# Design review: an antibody Fv against a YdaS family helix-turn-helix protein

The target is a YdaS family helix-turn-helix protein from *Acetobacter orientalis*.

Target sequence: MAFIALMIKPDLKRIIDLAGGRKAVADRLGVSVQAIGQWKSVPALRVCVVSEMAGLLPHQIRPDVFPAPTQQKGEAA

Starting Fv, numbered sequentially along each chain: VH: QVQLVQSGAEVKKPGASVKVSCKASGYTFTDYFINWVRQATGQGLEWMGGMYPKNGITGYAQKFQGRVTMTTNTAISTAYMELSSLRSEDTAVYYCVRVKPPSDDDDNYNEDMPWGQGTLVTVSS VL: QSVLTQPPSASGTPGQRVTISCSGSSSNIGIFEVSWYQQLPGTAPKLLIYSNSKRASGVPDRFSGSKSGTSASLAIGGLQSEDEADYYCAAVDVDSPPELVFGGGTRLTVL

Here is the predicted structure of the unmutated complex.
């Protein structure tokens, strides 16, 4: 379950730096550095790879797409 | 002009519920998130949660999970925040805030973020 | 205790430059953008800075924001009496379910 009503977005430049920089991310994904440079956010299809490279969880860089890990207390809608 | 106009002050007893309204005008109500933030007298700001009127999806701060419900009536461009099982520490001014949803094509999406005028809720015996 | 730590007060005289710090962690400021809010006495807060350093509409350019690592800073140059207000930083924290968190606030006095 993703929450999308937040006032503040992830810091893309910071996340890319944690992942090892544009070149490292581009090399891993098989895309150009210029393609990374055009990102406004980490694309949904790339979140799992980029989060792994940055030492983060998917929901930490795209909470609008990925739910936080389930807590031991269940939550109802 | 974009406006968020909130309902008037309320006095409640412990254990009761309160429902604060936030009527929006000057924009397409379903295109923007509504967040709720409260502030106890002389204290700081505390995020309570938010919701997307377009699809009804909500997210609540863990502190309020189970006690807060955020809803809308899109026909009258109005958002609501209901807080139940009130305690004296819930005495605060409650604000609604319009938030632009993030988009891949919009680097300036927080450039304009209007707040409601606030609603004082006093919880006393 | 606030997740984001701000000094409780700051002061300056007209014309001076004042900075207000906001200290966070790798689960918030370290991976999320920072915003700053101004709250004049008796009024609702208003957005001052978003995306670390971008000014909201109508905010004078003497207000600026910056961020380094897990800390952020709001700077107010050419201090004016109308800048006397409370200032809050904010970021998302993802240590558990994502939540917006505010700093405890800094009361700026213009002497």
């Amino acid at each position: 379950m993703a929450f999308i009503a937040l006032m503040i977005k992830p810091d893309l430049k910071r996340i890319i730096d944690l992942a090892g920089g544009r070149k490292a991310v581009a090399d891993r994904l098989g895309v150009s550095v210029q393609a990374i440079g055009q990102w406004k956010s980490v694309p949904a299809l790339r979140v799992c790879v980029v989060s792994e490279m940055a030492g983060l969880l998917p929901h930490q860089i795209r909470p609008d797409v990925f739910p936080a890990p389930t807590q031991q207390k269940g939550e109802a809608a | 002009q974009v406006q968020l106009v909130q309902s008037g002050a309320e006095v409640k007893k412990p254990g009761a519920s309160v429902k604060v309204s936030c009527k929006a005008s000057g924009y397409t109500f379903t295109d923007y998130f509504i967040n709720w933030v409260r502030q106890a007298t002389g204290q700081g700001l505390e995020w309570m949660g938010g919701m997307y009127p377009k699809n009804g999806i909500t997210g609540y701060a863990q502190k309020f999970q189970g006690r807060v419900t955020m809803t809308t009536n899109t026909a009258i461009s109005t958002a609501y925040m209901e807080l139940s099982s009130l305690r004296s520490e819930d005495t605060a001014v409650y604000y609604c805030v319009r938030v632009k949803p993030p988009s891949d094509d919009d680097d300036n999406y927080n450039e304009d973020m209007p707040w409601g005028q606030g609603t004082l809720v006093t919880v006393s015996s | 205790q606030s997740v984001l730590t701000q000094p409780p007060s700051a002061s300056g005289t007209p014309g001076q430059r004042v900075t207000i710090s906001c200290s966070g962690s790798s689960s918030n400021i370290g991976i999320f953008e920072v915003s700053w809010y101004q709250q004049l006495p008796g009024t609702a807060p208003k957005l001052l800075i978003y995306s670390n350093s971008k000014r909201a509409s109508g905010v004078p350019d003497r207000f600026s924001g910056s961020k380094s690592g897990t800390s952020a800073s709001l700077a107010i140059g050419g201090l004016q009496s109308e800048d006397e207000a409370d200032y809050y930083c904010a970021a998302v924290d993802v240590d558990s379910p994502p939540e917006l968190v505010f700093g405890g606030g800094t009361r700026l006095t213009v002497l």

All structures and binding effects here are computed predictions, not measurements.

## CDR-H2 and the light-chain loops

The first step pairs VH Y52D with VL P97I. Y52 rests against target I4, while P97 only grazes target A68. Introducing these swaps increases predicted affinity, and the design becomes the incumbent. D52 only brushes I4 and I97 finds no lasting partner, so the contacts do not explain the gain.

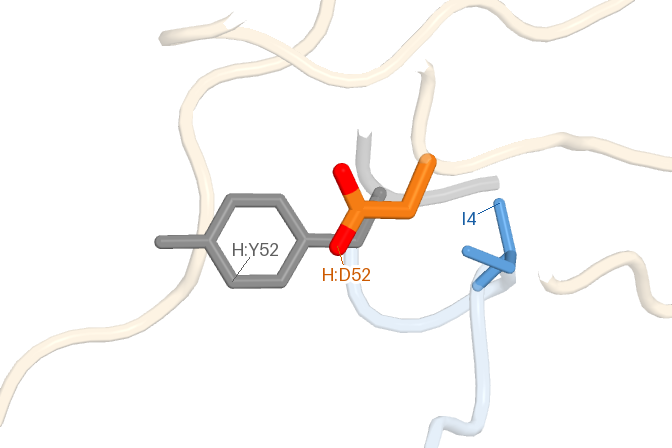
VH Y52D near target I4, with the old side chain gray, the new one orange and target residues blue. Only one of the repeated predictions is pictured each time, with dashes for its possible hydrogen bonds; the text follows the consensus of the predictions, so the two can differ.

Next come VL F32Y and V94L. F32 lies against target K9 and P10, and V94 against target Q60. Should both be adopted, the target is expected to be held more weakly, so the incumbent stays. Y32 additionally reaches target I8, and L94 target H59. Either larger side chain may crowd its site.

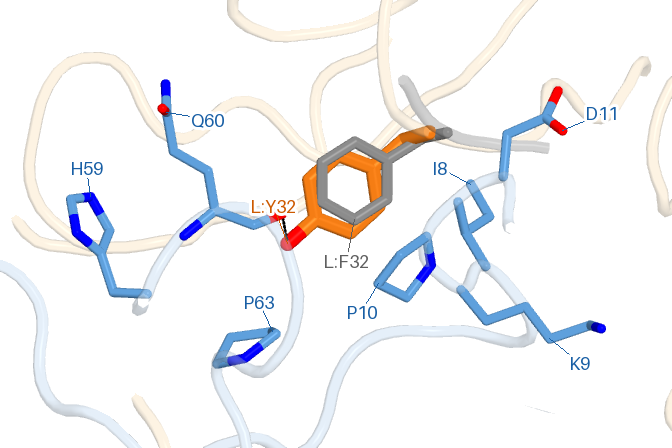
VL F32Y with target I8, K9, P10, D11, H59, Q60 and P63.

Consider VL V94S alone, again replacing the valine against target Q60. It helps predicted binding and is carried forward. S94 hydrogen-bonds to Q60 and, through its backbone, to target H59, which VL P98 now also contacts. A small, neutral hydroxyl probably suits these polar neighbors better than a hydrocarbon does.

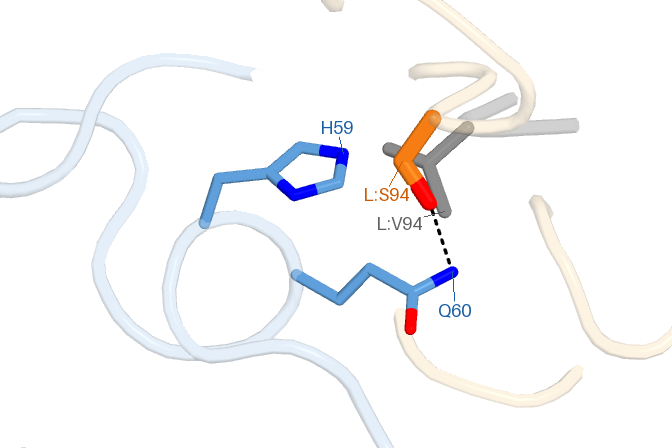
VL V94S with target H59 and Q60.

## Around target M7 and I8

VH V99W comes with VL N52R. V99 touches target M7, and N52 hydrogen-bonds to target D11. Where these swaps are made, predicted affinity slips, and both are dropped. W99 reaches target M7 and I8, and R52 forms a salt bridge with D11. However, the pose shifts, VH M113 leaves M7, and VL E33 loses its backbone hydrogen bond to target K9. The added bulk may displace the target's extended segment.

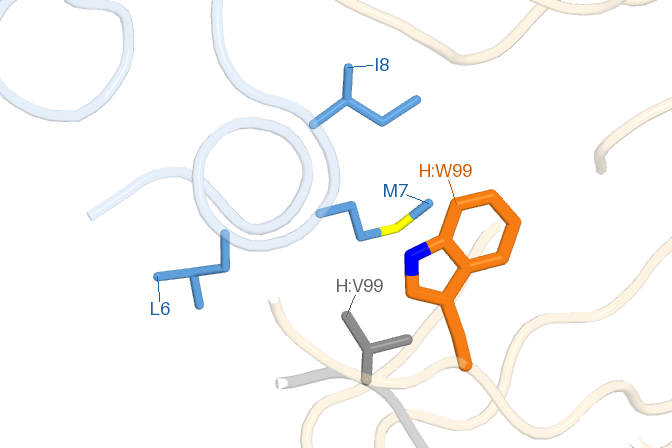
VH V99W with target L6, M7 and I8.

VL S35I replaces a serine at the edge of contact with target I8. Introducing it leaves predicted affinity about unchanged, and it is not kept. I35 does settle against I8, but that hydrophobic contact apparently adds little.

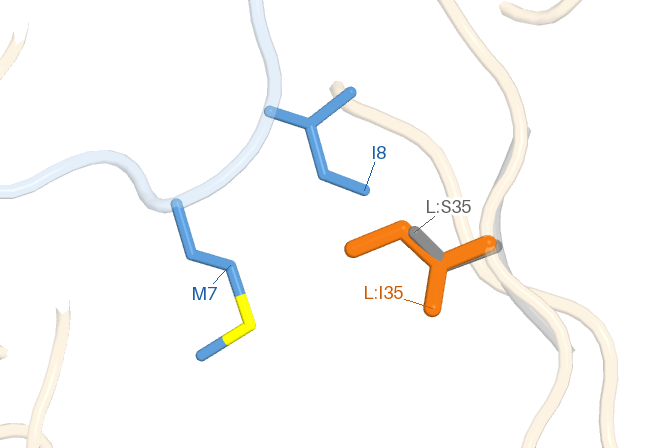
VL S35I with target M7 and I8.

The following step combines VL G30L and L100Y. The G30 backbone hydrogen-bonds to target R14, and L100 sits against target I8. With this pair, the target is expected to be held more weakly, so it is set aside. L30 meets target L18 without the R14 bond, Y100 contacts target M7 instead of I8, and VL F32 loses target K9. Any of these losses could outweigh the new contacts.

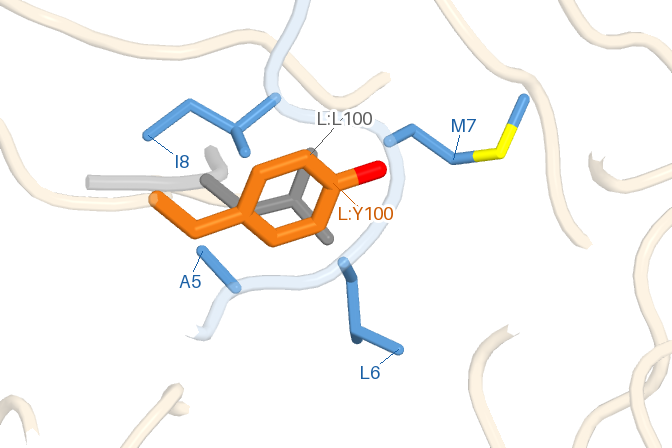
VL L100Y with target A5, L6, M7 and I8.

## CDR-L1 and the heavy-chain contacts

Take VH M113Q with VL G30E. M113 contacts target M7, and G30 has its backbone bond to target R14. The pair helps predicted binding and gives a new incumbent. Q113 only skims M7, while E30 lies along target R14 and L18 and forms a salt bridge with R14. Charge pairing is a plausible reason, though neither swap is tested alone.

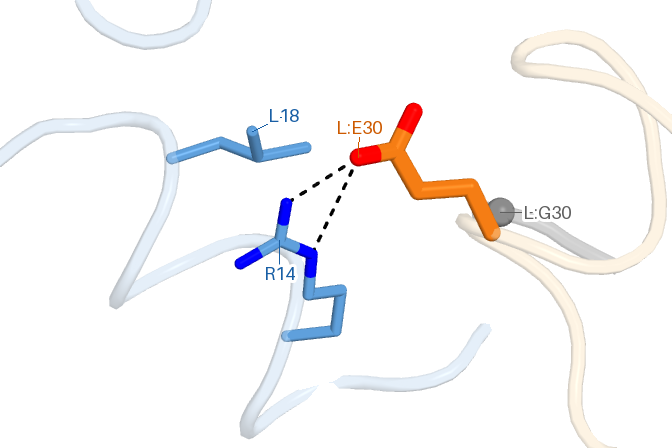
VL G30E with target R14 and L18.

VL F32L replaces a ring that now touches target K9, P10 and Q60. Where it is made, modelled affinity falls, so F32 stays. L32 retains only P10, and VH N35 loses its hydrogen bond to the target A5 backbone. Leucine probably cannot span the surface that the flat ring covers.

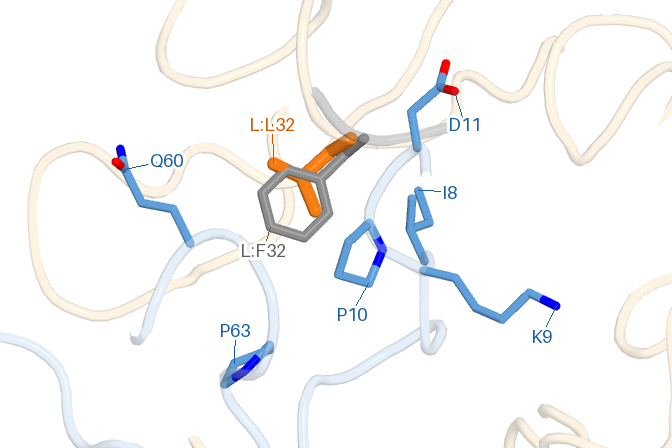
VL F32L with target I8, K9, P10, D11, Q60 and P63.

VH V97Y is then paired with VL S94D. V97 touches target M7, and S94 bonds to target H59 and Q60. Introducing the pair sharply decreases predicted affinity, and it is discarded. D94 still hydrogen-bonds to both, but Y97 has no stable contact. The pose moves, separating VH N35 from target A5, VH W47 from target L6, and VH D107 from its salt-bridge partner, target K40. The tyrosine may be too large or the charge unwelcome; this step cannot distinguish them.

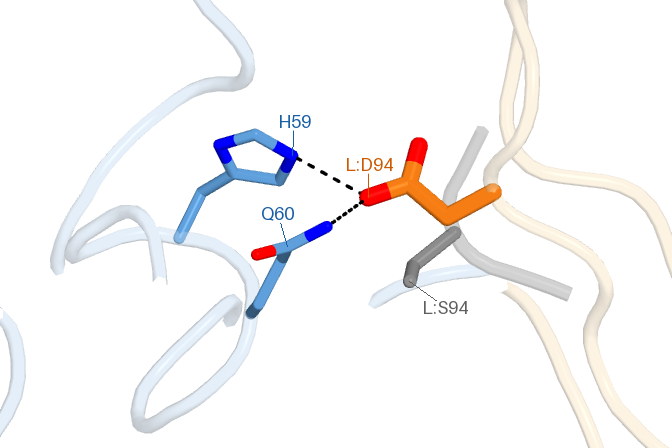
VL S94D with target H59 and Q60.

The next swaps are VH N35V and D52I. N35 bonds to the target A5 backbone and touches target M7, whereas D52 has no persistent partner. Should they be adopted, the target is expected to be held far more weakly, so the incumbent stands. Both new residues reach target F3 and V35 keeps M7, but valine's side chain cannot hydrogen-bond. The pose shifts, and VH N110 also loses its bond to the M7 backbone. Hydrophobic contact seems a poor substitute for these anchors, though the swaps are not separated.

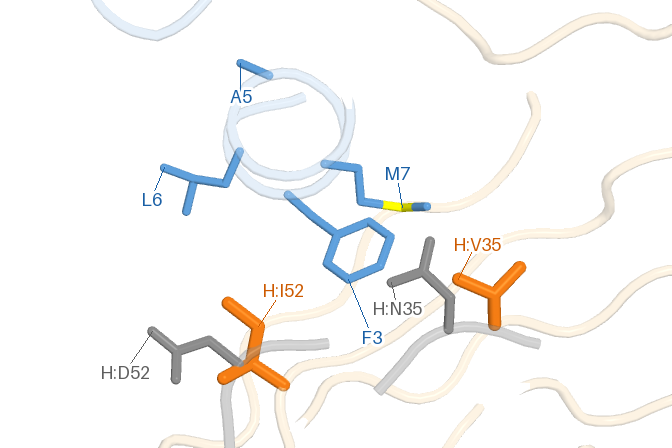
VH N35V and D52I with target F3, A5, L6 and M7.

## Around target I8, H59 and Q60

Now take VL S27P and I97Y, whose old residues graze target Q60 and A68, respectively. The pair hardly changes predicted binding and is not retained. P27 remains marginal to Q60, and Y97 meets target Q71. That residue lies in the target's probably flexible tail, where contact may be worth little.

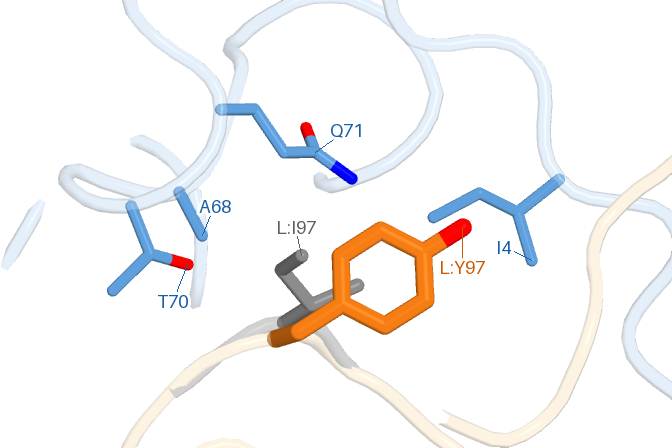
VL I97Y with target I4, A68, T70 and Q71.

VL S35I returns on the present incumbent, where S35 still just brushes target I8. With this swap, predicted affinity is roughly preserved, and serine stays. I35 again contacts I8, while VH N35, W47 and N110 lose their respective holds on target A5, L6 and M7. The contacts do not explain why these losses cost so little.

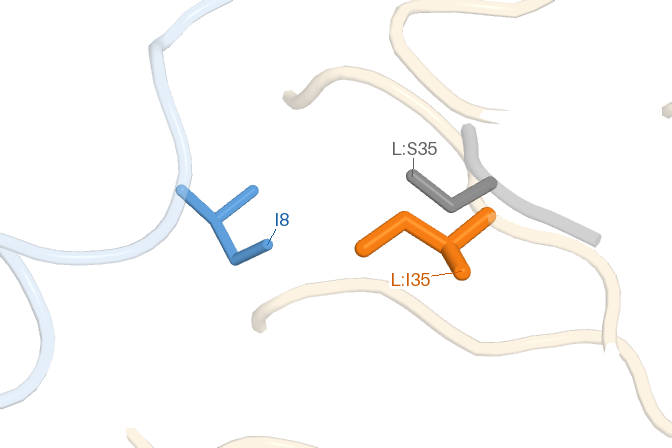
VL S35I with target I8.

VL S94D is now tried alone, replacing the serine bonded to target H59 and Q60. Introducing it greatly decreases predicted affinity, and it is rejected. D94 hydrogen-bonds to both, but the bond from its backbone is gone. Despite some gains elsewhere, VL F32 loses target K9 and Q60, and VL E30 lies less closely against target R14. A partly buried carboxylate may be costly here. This swap alone could account for the earlier drop with VH V97Y.

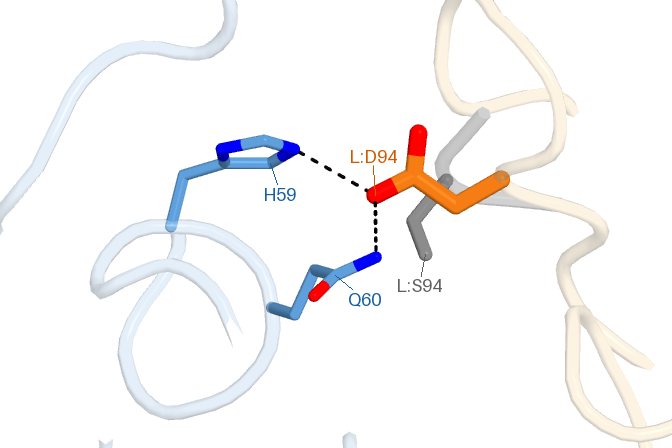
VL S94D with target H59 and Q60.

VH I57L accompanies VL S35D. I57 has no regular partner, and S35 skims target I8. Should both be adopted, the target is expected to be held about as tightly, and the incumbent remains. L57 grazes target F3, D35 contacts I8, and VH W47 loses target L6. VL position 35 appears tolerant of very different chemistry.

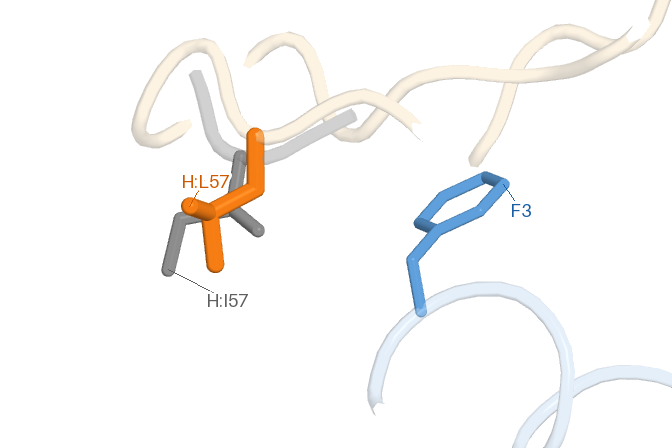
VH I57L with target F3.

Consider VL S27N with A90K. S27 lightly touches target Q60, and A90 target I8. The pair hurts predicted binding and is not kept. N27 gains a hydrogen bond to Q60, but K90 finds no stable target contact. The pose shifts, and VH N35, W47 and V99 lose target A5, L6 and M7, respectively. A long, charged side chain beside hydrophobic I8 is the likelier cause, though it is not isolated.

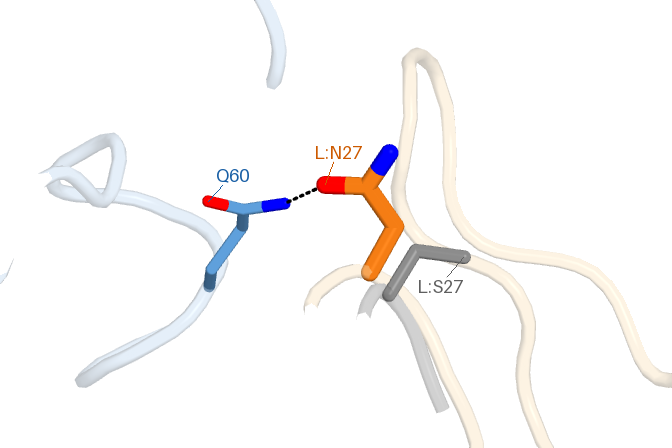
VL S27N with target Q60.

## What the target wants

The best design carries VH Y52D and M113Q with VL G30E, V94S and P97I. It is predicted to bind far better than the start, with a confidently modelled interface.

Final sequence: VH: QVQLVQSGAEVKKPGASVKVSCKASGYTFTDYFINWVRQATGQGLEWMGGMDPKNGITGYAQKFQGRVTMTTNTAISTAYMELSSLRSEDTAVYYCVRVKPPSDDDDNYNEDQPWGQGTLVTVSS VL: QSVLTQPPSASGTPGQRVTISCSGSSSNIEIFEVSWYQQLPGTAPKLLIYSNSKRASGVPDRFSGSKSGTSASLAIGGLQSEDEADYYCAAVDSDSIPELVFGGGTRLTVL

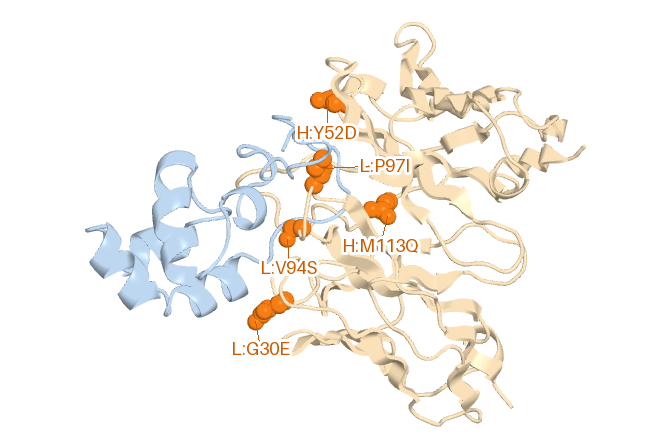
The final complex, with the target pale blue, the binder pale orange and side chains that differ from the start as orange spheres.

The predictions favor holding the target's A5–D11 segment by both backbone and side chains. VH N35 and N110 and the backbones of VL I31 and E33 supply hydrogen bonds. VH W47 covers target L6, while the modest aliphatic residues VH V97, VH V99, VL V92 and VL L100 surround target L6–I8. VL position 32 favors phenylalanine over leucine against target K9, P10 and Q60.

Around this core, the models favor complementary polar groups: VL E30 against target R14, VH D107 against target K40, and VL N52 and K67 against target D11. The clearest single-swap evidence favors small, neutral serine at VL 94, beside target H59 and Q60.

The predictions argue against aspartate at VL 94 and, from paired swaps only, against adding bulk or charge beside target M7 and I8 at VH 99, VL 90 or VL 100, or giving up VH N35. Extra contact from VL 35 or with the target's tail brings no clear predicted benefit.